Mutating a nanobody against a Nocardia DUF3558 protein

The surface our binder covers is a patchwork of strands, loops and a little helix. It belongs to a DUF3558 domain-containing protein from Nocardia, and the sequence shown may be just one domain of it. The binder is a 118-residue nanobody, numbered sequentially along its chain. Every structure and binding effect here is inferred by computation, and none has been observed in an experiment.

Target sequence: MRYGTGGEEPMTSWGKFLRGAALAMGAVVVLAGCEDGTGDTPPSTSVAATSTSAPTRSTDPDAALWNPCDLSDSAISATGLDPASKNKDAAGVDFTGWKVCGWRANSRWYDLTVFSGTPTLQDVQKRRDFESFTPQSVGTRNAVEFLDVGDSKQLKCSIAVEVAQGTVLFRVVTRYSIGKQGDPCVEVRRHASELAQYLPRN

Starting nanobody: QVKLEESGGGLVQAGGSLRLSCAASGSTSIIRTMGWFRQAPGKEREFVADIDLKSGSTYYADSVKGRFTIYRDNYKNTVYLQMNSLKPEDTAVYYCNAEPSFSSAEYWGQGTQVTVSS

A model of the two together, with the target as the first chain:
Amino acid sequence: MRYGTGGEEPMTSWGKFLRGAALAMGAVVVLAGCEDGTGDTPPSTSVAATSTSAPTRSTDPDAALWNPCDLSDSAISATGLDPASKNKDAAGVDFTGWKVCGWRANSRWYDLTVFSGTPTLQDVQKRRDFESFTPQSVGTRNAVEFLDVGDSKQLKCSIAVEVAQGTVLFRVVTRYSIGKQGDPCVEVRRHASELAQYLPRN
Amino acid sequence: QVKLEESGGGLVQAGGSLRLSCAASGSTSIIRTMGWFRQAPGKEREFVADIDLKSGSTYYADSVKGRFTIYRDNYKNTVYLQMNSLKPEDTAVYYCNAEPSFSSAEYWGQGTQVTVSS
């Protein structure tokens, strides 16, 4: 009891899940202009420059992905998250292939993490570490809500949203130290709905 | 791994003050939040206060607001809990907690006893 529980628990972090998803993208690099920045840039990346002749190494898939850390502080505050808690460096560098950003809820009992990557919604649904997939819509976009295998207390809930460049995945995780003060699935649906206007084009 | 060591507990008269310290060592760069929980005999462990090590933002349980203050040192490896106007119901073992972002994994200290006599 003096020693924290789970301190050394090598729980599967998002990093492992993200890497599993990244396997699907090994086959395709479609960087056609997905750039950070809002305005959706994406599709017009490097393109934004008319120097069509200089699209050098612009084929870096990660460079074209929409970056969830570009969500504005006002957008984050409006959905009930603390902008000062923004963290782009979660758990080290094990999120290869996805851009990641997280925030703590103002209610303090959970964190929201947003992932942006090239695996498709179908690739997410093939993962064996998730279960209970339920079709959803977020705005006009196809989405799927799901739970983690083995999360018997349902401390986590995720919703993956289809976008043109792949998937944006929203994930609510209960802070273990505080425990559930609500339903993670209700919260993740709310965040996805309230932030949908900022996602890259479908 | 991260190791946490608490100090500063003890016996104090109601209305008195104590300051708890928690020093983190090991892989401290992964820690996002440090804070304090307490557990009184026969009760579940409850949240007391925490601080975000990057932003300095603090949060307190309602039962301690205005009496307790959490703060960090300049190197962000040690956090302190200044406990003023102590009441007998503050009697508990106080545990330091460290939480990395994006994970439910947590690190806990061994605890330090705080006893407030009436």

The starting design has no dependable modelled pose. It serves as the first lead, and each mutant is made from the current lead and compared with it.

Suppose we introduce S104G in the binder's CDR3, where the serine has no reliable contacts to describe. What happens to binding?

Prediction: binding increases greatly, and this mutant becomes the current lead. The glycine only grazes target V173 and Y176, so the benefit probably comes from removing a side chain in a tight spot or letting the loop bend more freely.

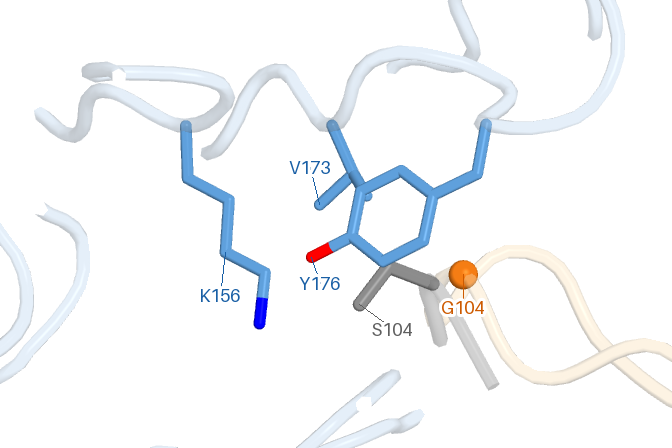
Binder S104G near target K156, V173 and Y176, with the old side chain gray, the new one orange and target residues blue. Dashes in these pictures mark polar contacts in a single prediction; some don't hold up in repeat predictions, and the text doesn't count them.

Nearby in CDR3, binder F102 rests against target N87, A90, G102, W103, R104 and D111. If we introduce F102Y, should we expect the binder to improve?

Prediction: no, expect a decline, so the phenylalanine stays. The pose moves and the tyrosine packs only against target A90, while binder F37 and W108 lose their packing on target I178 and S177, respectively. The added hydroxyl may not fit the space the ring occupied.

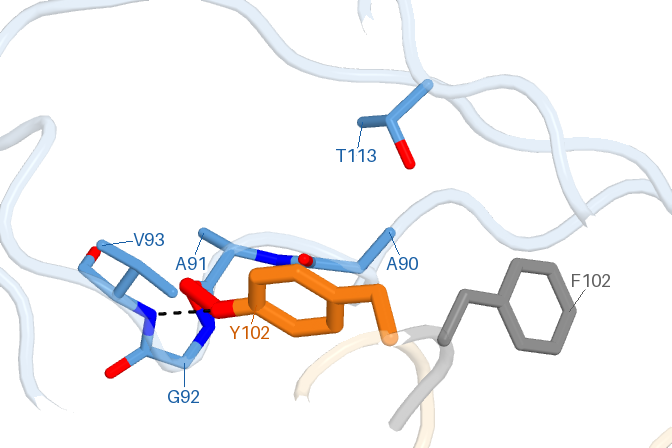
F102Y with target A90, A91, G92, V93 and T113, the old binder laid onto the new pose.

In CDR2, binder D52 just brushes target A84 and S85. Would the nanobody bind better or worse after D52S?

Prediction: much worse, and we keep the aspartate. The mutant has no dependable pose, a result that such faint contacts do not explain.

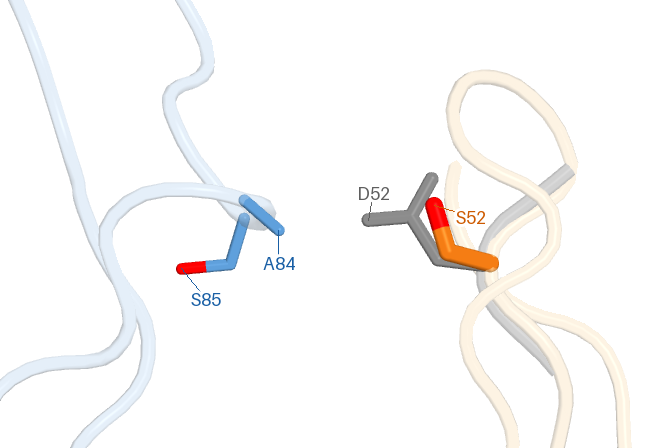
D52S with target A84 and S85, the mutant laid onto the earlier design's pose.

Binder S103, in CDR3, lies in light contact with target A90, A91, G92, K156 and V173. For binding, is S103Q an upgrade or a downgrade?

Prediction: a large upgrade, and the new lead. The glutamine hydrogen-bonds to target T113, R171 and the backbone of A90, and packs against A91, although binder S55 loses its packing on target A84. The longer side chain and its amide apparently reach polar partners that serine cannot.

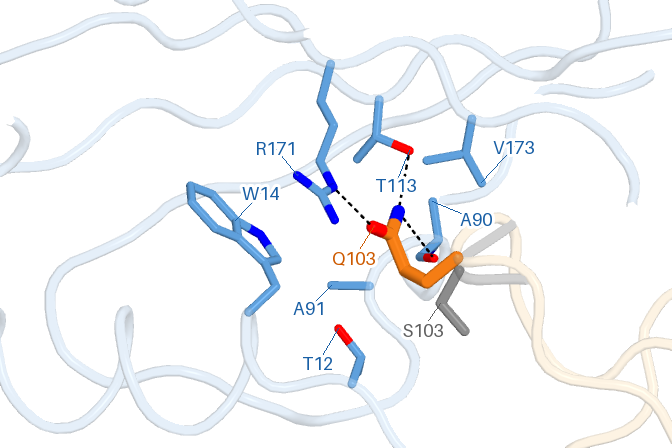
S103Q with target T12, W14, A90, A91, T113, R171 and V173, the old binder laid onto the new pose.

Now take A105V, at a CDR3 alanine that skims target P10 and M11. What happens to binding?

Prediction: binding stays about level, and the lead is unchanged. The valine packs against target E9, but a little more hydrocarbon beside this charged residue seems to add nothing useful.

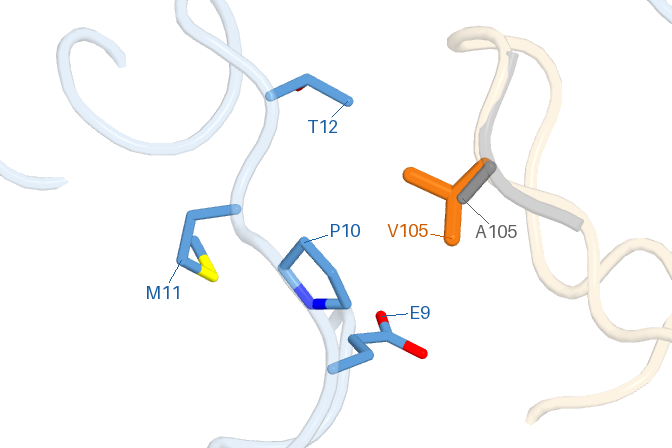
A105V with target E9, P10, M11 and T12.

In CDR1, binder T33 hydrogen-bonds to target R104. Should we expect T33D to improve the binder?

Prediction: no, expect a steep decline, so the threonine remains. The aspartate does form a salt bridge with target R104, but binder F47 loses its packing on target I178. A charge is costly to strip of water, and perhaps the new pairing does not repay that cost.

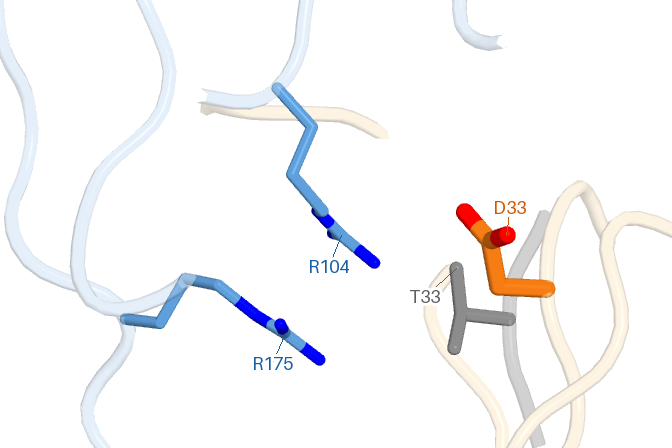
T33D with target R104 and R175.

Return to binder D52 and its light touch on target A84 and S85. Is binding better or worse after D52N?

Prediction: far worse, again without a dependable pose, and D52 stays. Asparagine keeps roughly the same shape but drops the charge. Taken with the serine mutant, this suggests that the carboxylate matters, though the contacts do not show how.

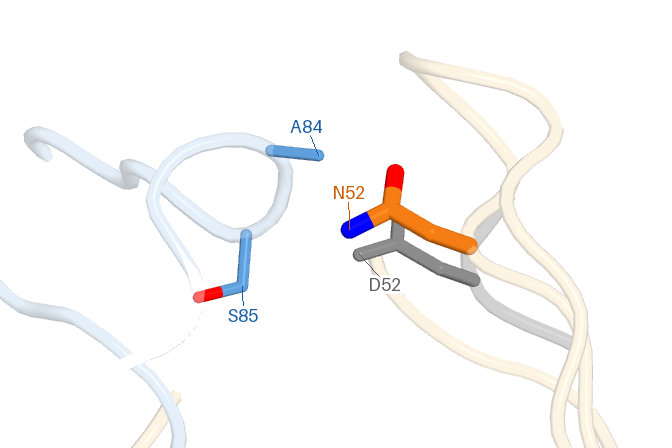
D52N with target A84 and S85.

Binder I30, in CDR1, makes no consistent contact with the target. Is I30R an upgrade or a downgrade?

Prediction: an upgrade, which we carry forward as the current lead. The arginine lies against target G92 and V93 and forms a salt bridge with D94. As the pose adjusts, binder R32 trades packing on target N87 for a hydrogen bond to the backbone of A84. A long, positive side chain seems well suited to reaching this loop and its acid.

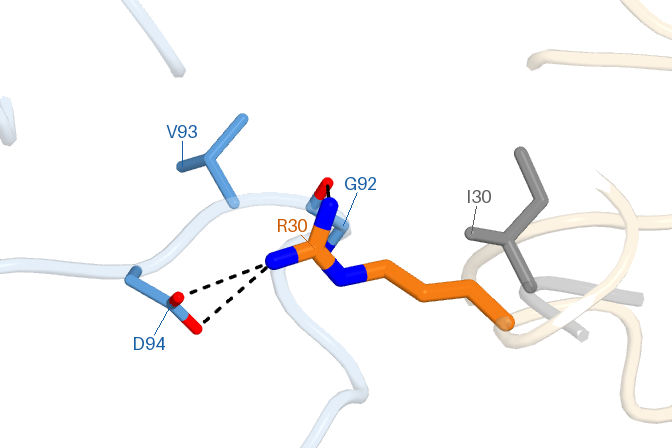
I30R with target G92, V93 and D94.

Binder Q103 hydrogen-bonds to target T113, R171 and the A90 backbone, and packs against A91. What does Q103I do to binding?

Prediction: binding falls sharply, so we keep the glutamine. Isoleucine retains only the packing on target A91, the pose moves, and binder R32 loses its bond to the target's A84 backbone. Hydrocarbon cannot replace the amide's hydrogen bonds, which likely accounts for the drop.

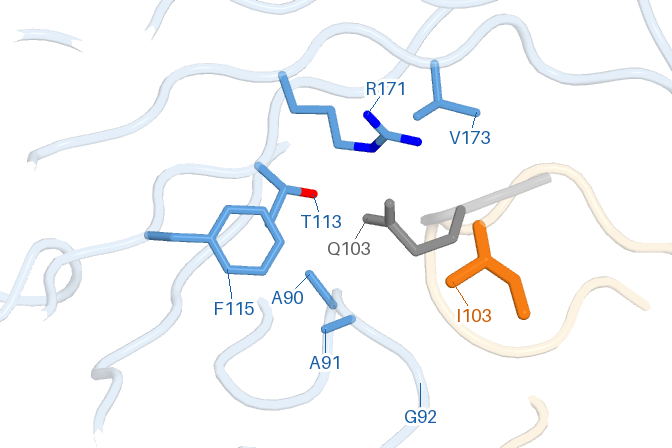
Q103I with target A90, A91, G92, T113, F115, R171 and V173.

Binder S57, in CDR2, has no lasting contact with the target. If we make S57K, should the binder improve?

Prediction: no, expect a large decline, and the serine stays. The lysine forms a salt bridge with target D82, and in the altered pose binder E99 and the S101 backbone gain hydrogen bonds to target S177 and N87, respectively. However, binder R30 loses its hold on target G92, V93 and D94, and binder R32 comes close to the like-charged target R104. The rearrangement appears to cost more than the new bonds provide.

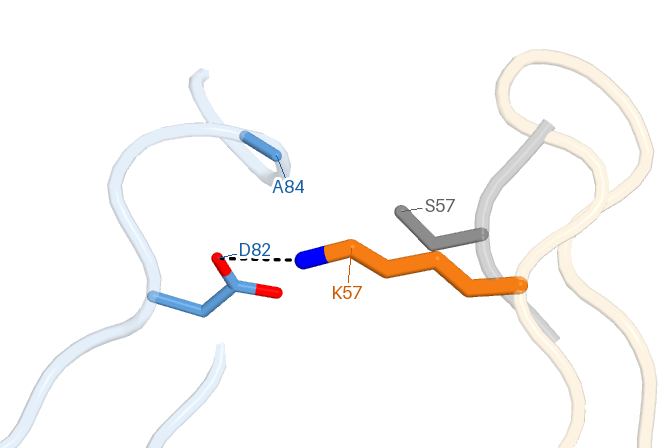
S57K with target D82 and A84.

In the current lead, binder F102 packs against target N87, A90, G102, W103 and D111, and shares a backbone-to-backbone hydrogen bond with A90. Would binding be better or worse with F102W?

Prediction: much worse, and F102 is retained. No dependable pose emerges. Both tyrosine and tryptophan add bulk and a polar group, so this site seems to favor a plain phenyl ring.

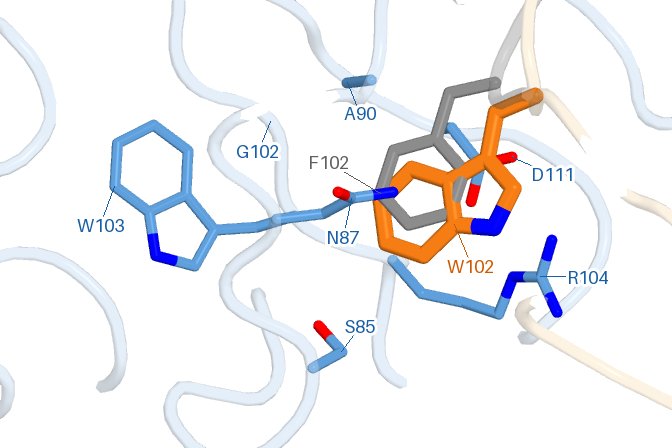
F102W with target S85, N87, A90, G102, W103, R104 and D111.

Binder R30 lies along target G92 and V93 and pairs with D94. Is R30G an upgrade or a downgrade?

Prediction: a large downgrade, so the arginine stays. Glycine, like the original isoleucine, makes no consistent target contact. It gives up the reach and the charge, and may also loosen CDR1.

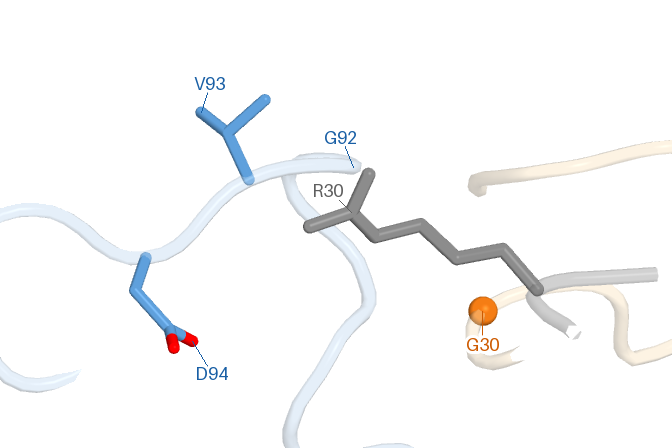
R30G with target G92, V93 and D94.

Also in CDR1, binder R32 hydrogen-bonds to the backbone of target A84, S85 and K86, and packs against S85. Suppose we introduce R32K: what happens to binding?

Prediction: binding decreases greatly, and we keep R32. The lysine packs against target S85 and N87, but of the three backbone bonds only the one to K86 survives. The pose moves, and binder R30 gains a salt bridge with target D89. Positive charge alone is apparently not enough at position 32.

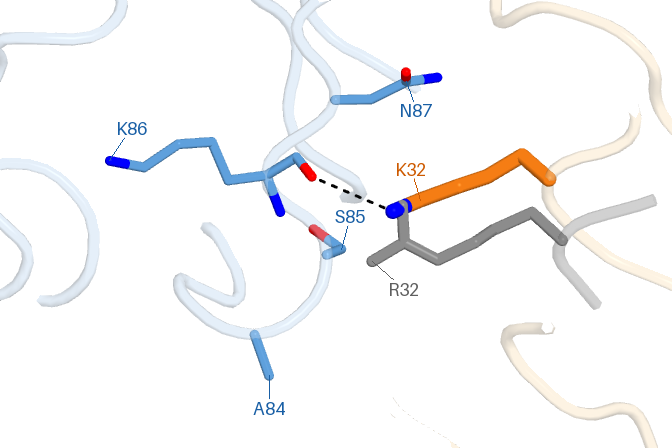
R32K with target A84, S85, K86 and N87.

Binder Y107, in CDR3, rests against target G6. Should we expect an improvement from Y107R?

Prediction: no, expect a decline, leaving the lead as it is. The arginine finds no steady partner. Binder R30 gains a salt bridge with target D89, and binder E106 gains hydrogen bonds to target S177 and the Y176 backbone, yet these seem not to make up for losing the ring.

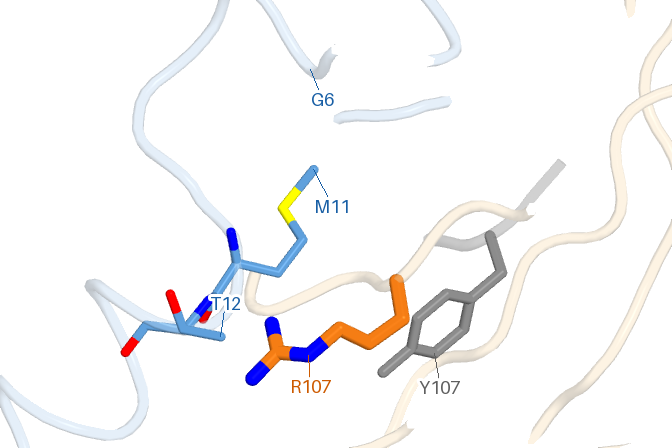
Y107R with target G6, M11 and T12.

Binder G104 sits lightly against target V173, T174 and Y176. Would the nanobody bind better or worse after G104V?

Prediction: far worse, so the glycine stays. As with serine here, there is no dependable pose. That fits a position with little room for a side chain, or one needing a backbone shape that glycine adopts most easily.

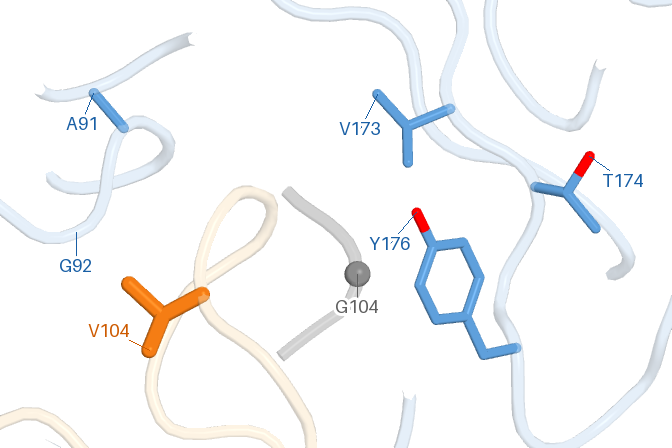
G104V with target A91, G92, V173, T174 and Y176, the mutant laid onto the earlier design's pose.

Consider binder R32 again, packed against target S85 and bonded to the backbone from A84 to K86. Is R32Y an upgrade or a downgrade?

Prediction: neither; it is a sideways move, and the lead keeps its arginine. The tyrosine hydrogen-bonds to the target's S85 backbone and packs against S85 and N87, while a change of pose lets binder D52 form a salt bridge with target R104. That bridge may offset the lost bonds. The tyrosine's own contacts resemble the lysine's, so they do not explain why it fares better.

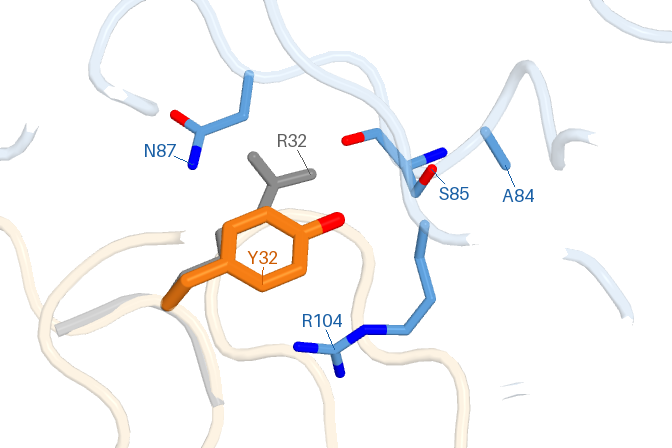
R32Y with target A84, S85, N87 and R104, the old binder laid onto the new pose.

What happens to binding if Y107D replaces the binder's ring that packs against target G6?

Prediction: binding drops steeply, and Y107 stays. The aspartate makes no steady contact, the pose moves, and binder R30 comes away from target G92, V93 and D94. Since neither charge substitutes for tyrosine, the ring may help hold the binder in position.

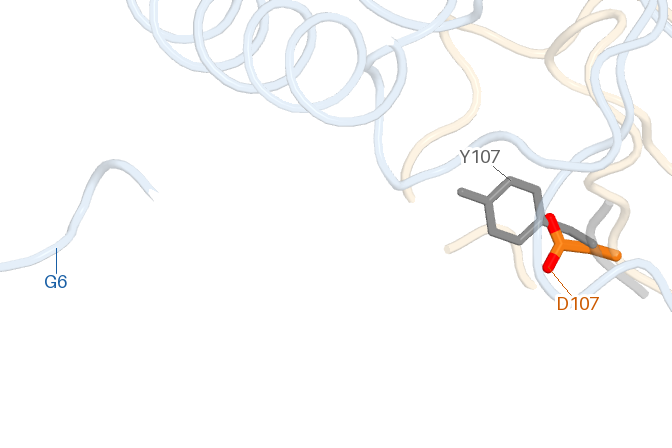
Y107D with target G6.

In CDR2, binder D50 forms salt bridges with target R108 and R175. If we introduce D50N, should we expect the binder to improve?

Prediction: no, expect a large decline, so D50 remains. The asparagine only grazes target R175 and S177. In the changed pose, binder R30 pairs with target D89 and binder F102 packs on target R104, but binder R32 loses its bond to the target's A84 backbone, and binder F37 and F47 both leave target I178. The negative charge probably anchors the binder against the two arginines.

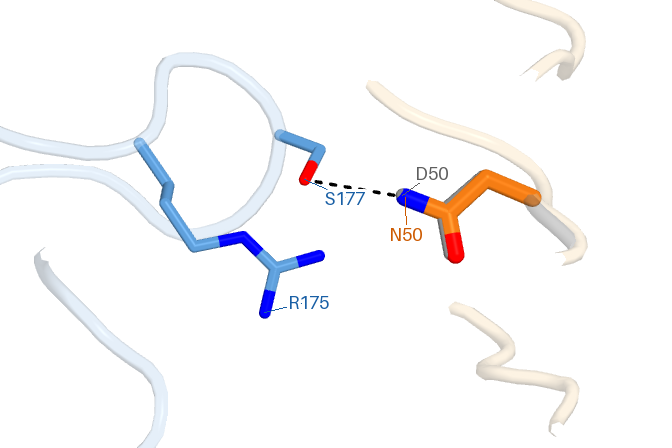
D50N with target R175 and S177.

The best design overall carries S104G, S103Q and I30R. It is predicted to bind far better than the starting nanobody, and its interface is modelled with confidence.

Final nanobody: QVKLEESGGGLVQAGGSLRLSCAASGSTSRIRTMGWFRQAPGKEREFVADIDLKSGSTYYADSVKGRFTIYRDNYKNTVYLQMNSLKPEDTAVYYCNAEPSFQGAEYWGQGTQVTVSS

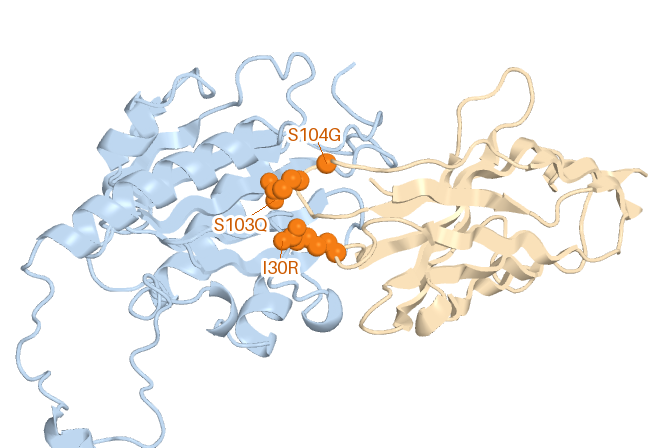
The whole final complex, with the target pale blue, the binder pale orange and side chains that differ from the start as orange spheres.

So what does this target want from a binder? In CDR3, the predictions favor a phenyl ring at 102, an amide at 103 that reaches target A90, T113 and R171, glycine at 104 and tyrosine at 107. In CDR1, they favor arginine at 30 for target D94, arginine or tyrosine at 32 beside target S85, and threonine at 33. In CDR2, they favor aspartate at 50, facing target R108 and R175, and at 52, where the reason is less clear.

Other modelled contacts go untested by mutation. Binder E99 pairs with target R104 and R175, though it sits near the like-charged D111. Binder Y59 meets target D82 and R108, and binder E106 bonds to the target's S177 backbone. The framework aromatics F37, F47 and W108 cover target S177 and I178.

The predictions argue against enlarging the binder's ring at 102, giving 104 a side chain, putting isoleucine at 103, glycine at 30 or lysine at 32, charging 107, or neutralizing 50 or 52. They also caution against counting on a new salt bridge: T33D and S57K each make one, yet each loses contacts elsewhere and is predicted to bind far worse.